Side-chain changes in a nanobody against a DUF6894 protein

The target was a DUF6894 domain-containing protein from Methylobacterium.

Target sequence: MRYFTDFTDDRGLSRDEEGLPFADCHAACLSATEALVEAAQDRLRVRADRPAPGDAGLVLETRVRDATGSTVFRARLTLDLDWQAADG

Starting nanobody, numbered sequentially rather than by an antibody scheme: QVQLVESGGGLVQAGGSLRLSCAASGYTSSILGTGWYRQAPGKERELVAGIFSFSGNTYYADSVKGRFTISRDNAKNTVYLQMNSLKPEDTAVYYCAALTYEDGFKTYWGQGTQVTVSS

Predicted starting complex, target first:
Amino acid sequence: MRYFTDFTDDRGLSRDEEGLPFADCHAACLSATEALVEAAQDRLRVRADRPAPGDAGLVLETRVRDATGSTVFRARLTLDLDWQAADG
Amino acid sequence: QVQLVESGGGLVQAGGSLRLSCAASGYTSSILGTGWYRQAPGKERELVAGIFSFSGNTYYADSVKGRFTISRDNAKNTVYLQMNSLKPEDTAVYYCAALTYEDGFKTYWGQGTQVTVSS
């Protein structure tokens, strides 16, 4: 069956217009969740938009839609960063 | 922008082996994961195997577990599918696809390579 995986970060929504075939919803949802974790790791590596000292963290979200357009799954990854005072 | 080129398909006897290659070019640092899909005549395209860029975690469809191995050569920006113990039911067009994250998420597809397994 075909499933559509959307991603959201602090800069906007990436809507999947093409979709991908999966055996079932569970397979599509696990794939979306793993992609969310990979994207978080990418944001933490050496990139211009990686969190700097003082930043609160990052929030990433994925939604899986079925062929009828209905949302059948959501996952939200929140990394909260608490930078202690440098003089402490 | 990412371009994917598959190669290594062909005709092979049942029980034989083939190695597919998916060479990526363009902005390849944006790739989060690469997968192999196949589509047999009259059937829907199905995910066969996948590998994630950072974790290295792999996925295999039940129908190919123990026979197919996905691997990656980072220096060449190439993902391989080693297909052993091939069966006539493995006959399909094999596509590679890459999930990217740059300014949003996007999936890129290769053109496909035909694999034909004769009995």

All structures and binding outcomes here were predicted by computation, and none rests on a measurement.

1. The first mutant changed phenylalanine 105 to threonine in the nanobody's CDR3. The starting design had no reliable placement on the target, so Phe105 had no known partners. The change was predicted to impair binding, and the start remained the running best. The mutant could not be placed either, leaving no contacts to explain the result.

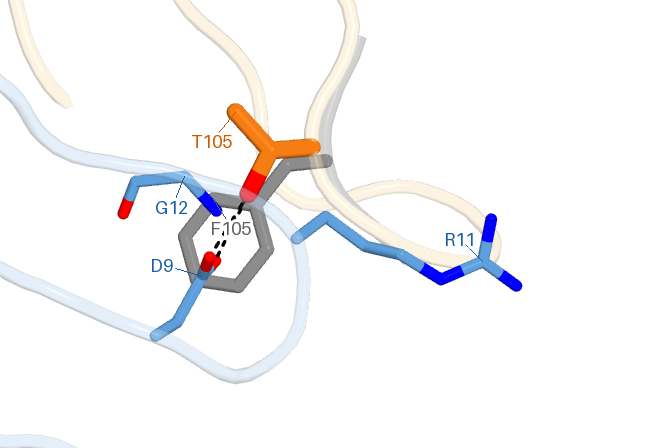
Phenylalanine 105 to threonine near target Asp9, Arg11 and Gly12, with the designs superimposed, the old side chain gray, the new one orange and target residues blue. Here and below, any dashes link polar atoms that lie close in one sampled model; some don't hold up in repeat predictions, and the text doesn't count them.

2. This mutant combined leucine 32 to valine in CDR1 with phenylalanine 52 to valine in CDR2, both without assignable contacts. Predicted affinity fell, and the position on the target remained uncertain. Both changes removed hydrophobic bulk, which may have mattered, but their effects could not be separated.

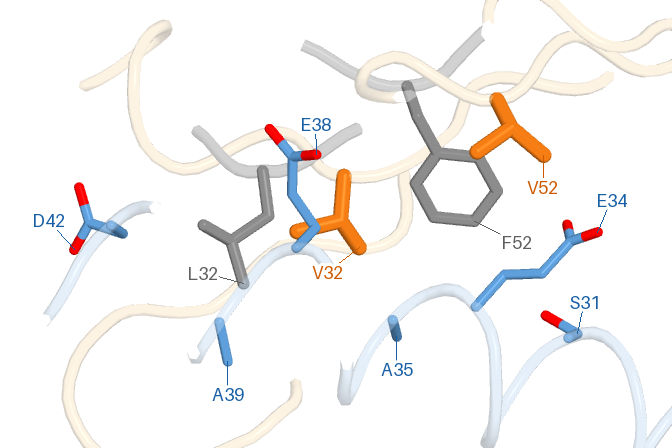
Leucine 32 to valine and phenylalanine 52 to valine, with target Glu34, Ala35, Glu38, Ala39 and Asp42.

3. The same CDR1 position, its partners still unknown, was changed alone: leucine 32 to threonine. This was computed to be unfavorable, again without a dependable model of the complex. Threonine and valine are both shorter than leucine and branch next to the backbone, so a need for leucine's reach or shape was possible.

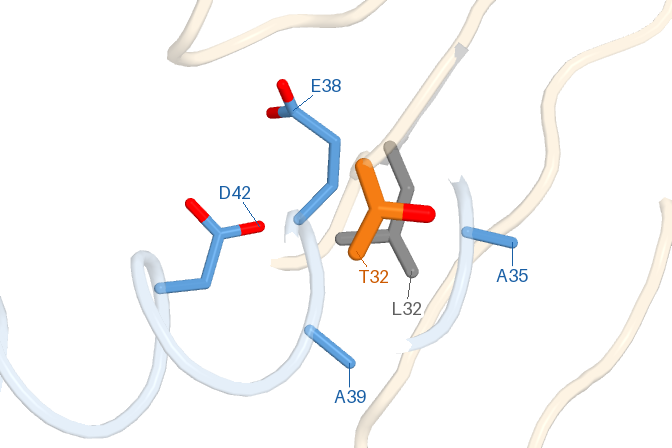
Leucine 32 to threonine, with target Ala35, Glu38, Ala39 and Asp42.

4. Phenylalanine 54 to tyrosine in CDR2 was paired with aspartate 103 to serine in CDR3, still on the unplaced starting design. Predicted affinity rose sharply, and this mutant became the running best, now with a well-defined position on the target. Tyr54 lay against the target's helical residues Glu38, Gln41, Asp42 and Arg45, with a hydrogen bond to Asp42 and a backbone hydrogen bond to Glu38. Ser103 only grazed target Arg11. Tyrosine's hydroxyl plausibly suited this polar patch, and removing a negative charge may have helped against an acidic target, but neither change was tested alone.

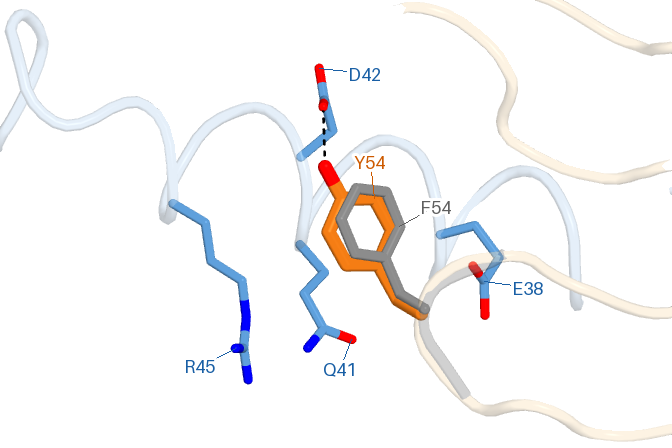
Phenylalanine 54 to tyrosine, with target Glu38, Gln41, Asp42 and Arg45.

5. Next came leucine 99 to methionine in CDR3, where the leucine made only slight contact with target Ala35. The change was expected to reduce affinity and was dropped. Met99 actually rested more fully against Ala35, so the contacts did not explain the loss. One possibility was that the more flexible methionine supported the loop less well.

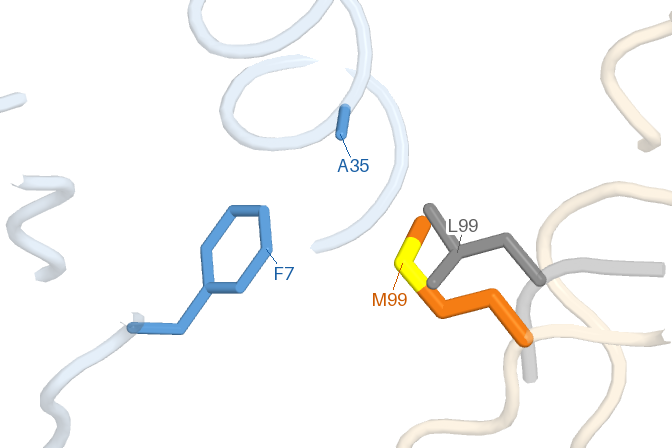
Leucine 99 to methionine, with target Phe7 and Ala35.

6. Glycine 104 to leucine added a side chain to a CDR3 residue that just brushed Ser14 in a target loop. The change was computed to be strongly unfavorable, and the complex was no longer well defined. A branched, purely hydrophobic side chain may have been awkward beside this largely polar loop.

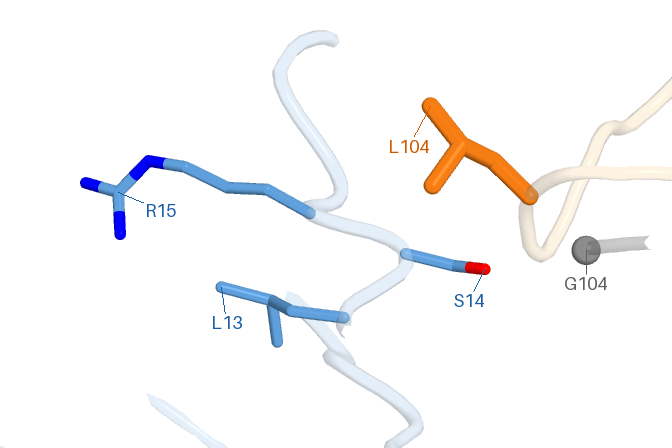
Glycine 104 to leucine near target Leu13, Ser14 and Arg15, with the designs superimposed.

7. Tyrosine 54 to glutamine replaced the CDR2 ring that lay across target Glu38, Gln41, Asp42 and Arg45 and hydrogen-bonded to Asp42. Predicted affinity fell steeply, and the nanobody lost its reliable placement. Glutamine can also form hydrogen bonds, so polarity alone seemed insufficient. The broad, rigid ring probably mattered as a surface on which the target's long side chains could rest.

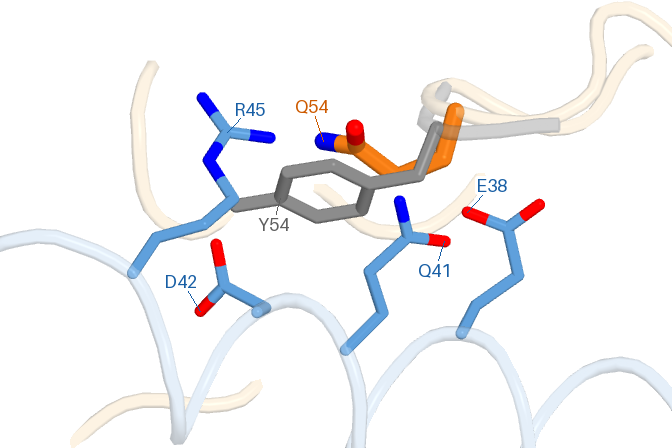
Tyrosine 54 to glutamine, with target Glu38, Gln41, Asp42 and Arg45.

8. This mutant carried glutamate 102 to threonine and phenylalanine 105 to glycine, both in CDR3. Glu102 had a backbone hydrogen bond to target Arg11, while Phe105 sat against target Phe7, Ser14 and Ala39 and had a backbone hydrogen bond to Ser14. The pair was predicted to impair binding severely, and no trustworthy complex emerged. Removing the ring from a hydrophobic patch was a likely cause, consistent with mutant 1, although the change at 102 could have contributed.

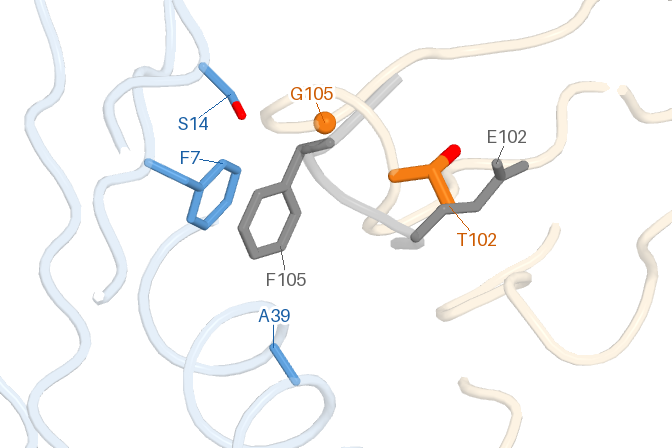
Phenylalanine 105 to glycine and glutamate 102 to threonine near target Phe7, Ser14 and Ala39, with the designs superimposed.

9. Phenylalanine 52 to tryptophan enlarged a CDR2 ring that contacted Glu34, Ala35 and Glu38 on the target helix. The change was expected to enhance affinity greatly and was carried forward. Trp52 kept those contacts and added a hydrogen bond to Glu34. Tryptophan probably suited the site because it offers both a wide face and an NH donor for a carboxylate. Elsewhere, nanobody Tyr101 gained contact with target Phe7 and Asp42, and Phe105 gained target Ala35 while losing Ser14. Framework Tyr37 lost contact with target Leu20.

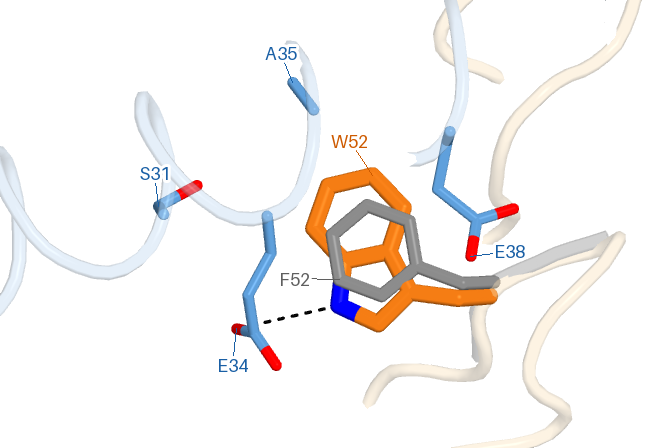
Phenylalanine 52 to tryptophan, with target Ser31, Glu34, Ala35 and Glu38.

10. Glycine 104 to lysine altered a CDR3 residue that now lightly touched target Phe7 and Ser14. Predicted affinity was essentially unchanged, so glycine stayed. Lys104 hydrogen-bonded to the backbone of target Leu13, and nanobody Glu44 formed a salt bridge with target Arg2. Tyr37 regained target Leu20 and Phe105 its backbone bond to Ser14, but Tyr101 lost target Phe7 and Phe105 lost Ala35. These shifts may have cancelled. The position could evidently hold a side chain, perhaps a flexible, polar one more readily than leucine, although the leucine was tested before Trp52 was present.

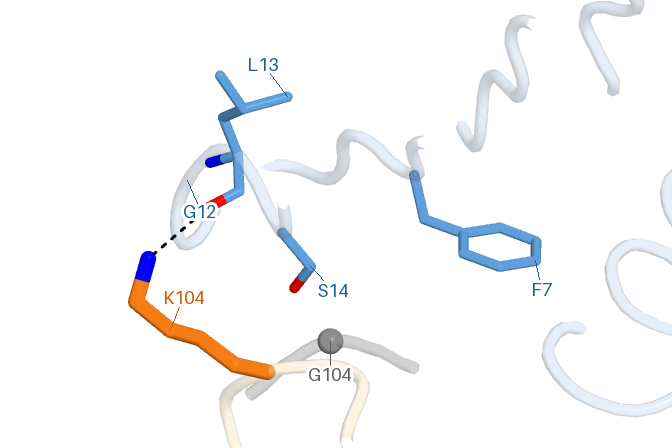
Glycine 104 to lysine, with target Phe7, Gly12, Leu13 and Ser14.

11. In CDR2, serine 53 to threonine modified a residue with a backbone hydrogen bond to target Glu38. The change was computed to be neutral and was not kept. Thr53 made the same bond, which presumably had little dependence on an extra side-chain methyl group.

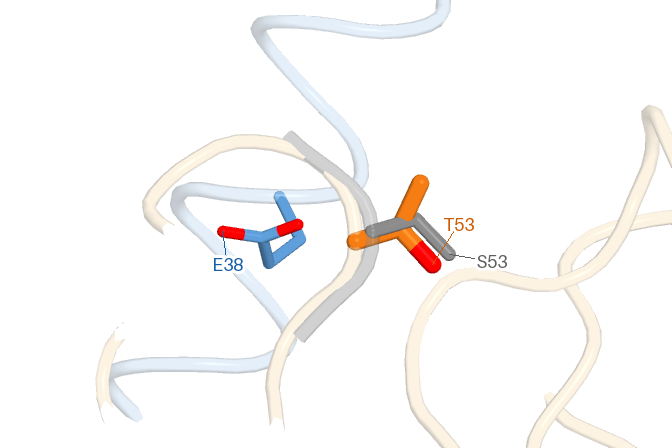
Serine 53 to threonine, with target Glu38.

12. Serine 30 to glycine trimmed a CDR1 residue with no persistent target contact. No appreciable effect on affinity was predicted, and the running best stood. Gly30 also stayed clear of the target, although nanobody Ser29 gained a backbone hydrogen bond to target Arg45 and Tyr54 also bonded to that arginine. Such bonds, probably exposed to competing water, may have been worth little.

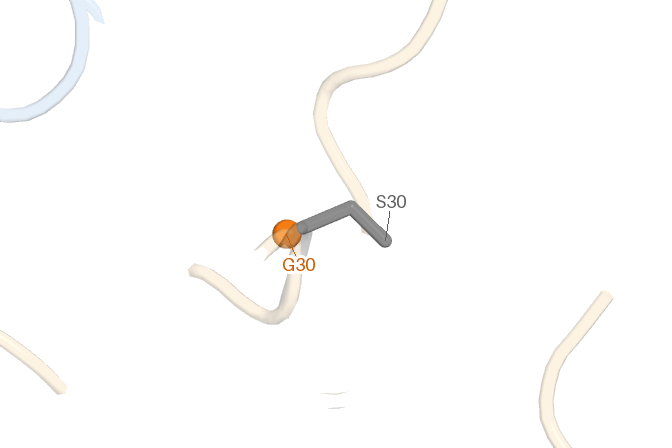
Serine 30 to glycine, with no target residue near enough to be drawn.

13. Tyrosine 101 to leucine replaced a CDR3 ring that contacted target Phe7, Ala39, Asp42 and Arg43 and hydrogen-bonded to Asp9 and Arg43. The change was predicted to improve binding, and the mutant became the running best. Leu101 retained only the hydrophobic partners, Phe7 and Ala39. Nanobody Ser103 gained a backbone hydrogen bond to target Ser14, while Phe105 lost contact with Ala39. Leucine may have fitted the nonpolar patch better and let the loop settle, and tyrosine's hydrogen bonds may not have repaid the cost of stripping water from charged groups.

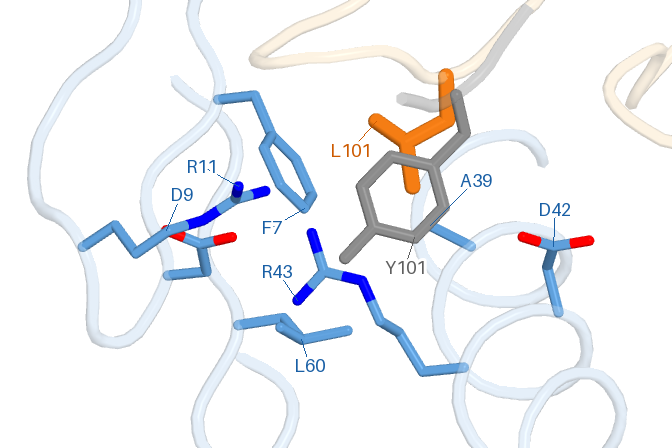
Tyrosine 101 to leucine, with target Phe7, Asp9, Ala39, Asp42 and Arg43.

14. Serine 29 to aspartate was combined with serine 30 to glycine in CDR1. Ser29 had only a glancing contact with target Asp42, and Ser30 had no lasting partner. Predicted affinity held about level, and neither change was retained. Asp29 still just reached Asp42, Gly30 made no steady contact, and Phe105 lost its contact with target Thr62. This edge of the interface was probably exposed enough to tolerate an added charge.

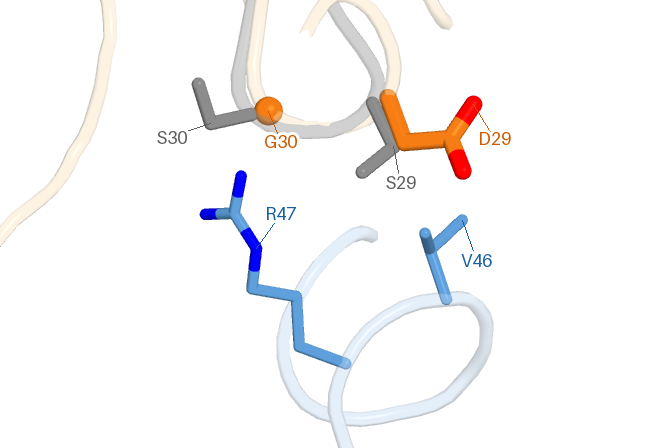
Serine 29 to aspartate and serine 30 to glycine, with target Val46 and Arg47.

15. Asparagine 57 to serine shortened a CDR2 residue that skimmed target Glu34. The mutant was expected to bind about as well as the running best and was set aside. Ser57 had no consistent target contact, suggesting that the asparagine's had contributed little.

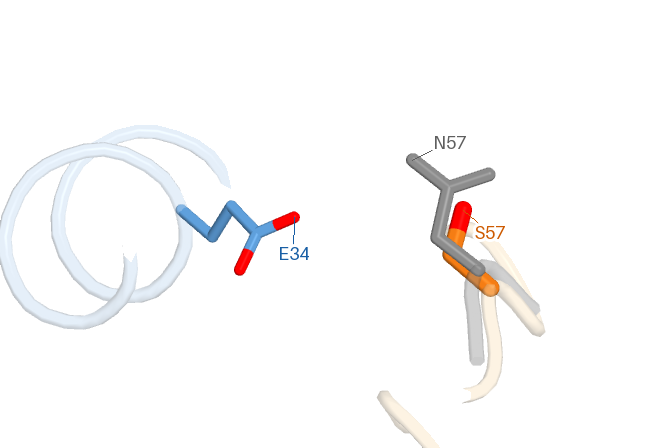
Asparagine 57 to serine, with target Glu34.

16. Threonine 100 to valine swapped a hydroxyl for a methyl group at a CDR3 position with no regular partner on the target. The computed effect was negligible, and threonine stayed. Val100 did not engage the target either, and its similar shape probably preserved the loop.

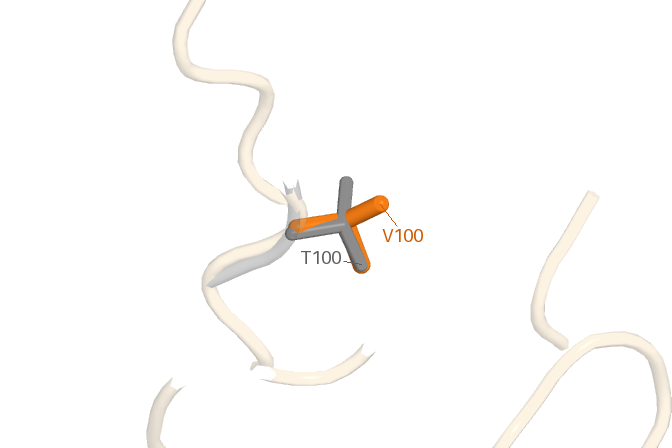
Threonine 100 to valine, with no target residue near enough to be drawn.

17. Tryptophan 52 to histidine altered the CDR2 ring that covered target Ser31, Glu34, Ala35 and Glu38 and hydrogen-bonded to Glu34. The change was expected to reduce affinity drastically, and the nanobody could no longer be placed with confidence. Histidine also has a ring NH, but it is smaller and more polar. Since phenylalanine had supported a defined complex in an earlier design, a broad hydrophobic face was probably the main need, with the hydrogen bond an added benefit.

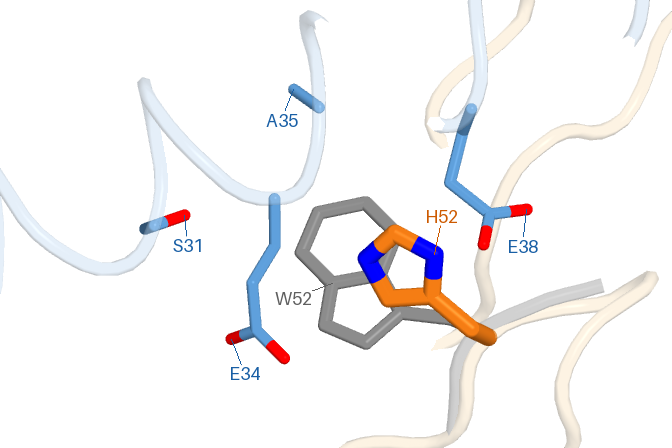
Tryptophan 52 to histidine near target Ser31, Glu34, Ala35 and Glu38, with the designs superimposed.

The best design overall was mutant 13, which carried phenylalanine 52 to tryptophan, phenylalanine 54 to tyrosine, tyrosine 101 to leucine and aspartate 103 to serine. It had a well-defined modelled interface and was predicted to bind far better than the start.

Final nanobody: QVQLVESGGGLVQAGGSLRLSCAASGYTSSILGTGWYRQAPGKERELVAGIWSYSGNTYYADSVKGRFTISRDNAKNTVYLQMNSLKPEDTAVYYCAALTLESGFKTYWGQGTQVTVSS

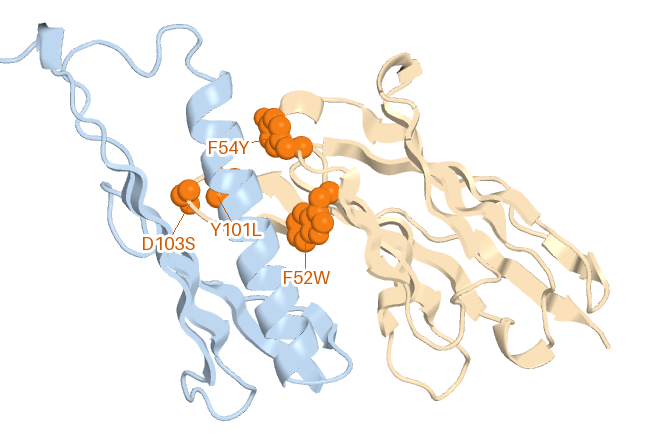
The whole final complex, with the target pale blue, the nanobody pale orange and the side chains that differ from the start as orange spheres.

The predictions favored large aromatic side chains in CDR2 against the target's helix: tryptophan at 52, covering Ala35 and bonding to Glu34, and tyrosine at 54, spanning Glu38 to Arg45 and bonding to Asp42. Nanobody Ser53, Tyr54 and Ser55 all hydrogen-bonded to target Glu38, and Leu32 of CDR1 lay against Glu38, Ala39 and Asp42.

In CDR3, the predictions favored hydrophobic side chains around target Phe7: leucine at 101, which also met Ala39, and phenylalanine at 105, which also met Thr5, Ala35 and Thr62. Ser103 added a backbone bond to target Ser14, though its own benefit was never isolated. Nanobody Thr107 and Trp109 contacted target Leu20, and Tyr37 contacted Pro21, but these positions were not varied.

The predictions argued against smaller or more polar replacements at nanobody positions 32, 52, 54 and 105, against methionine at 99 and against leucine at 104. The changes tried at 29, 30, 53, 57 and 100 made little computed difference. Overall, the predictions favored well-fitted rings and hydrophobic side chains at the center of the interface over extra hydrogen bonds at its rim.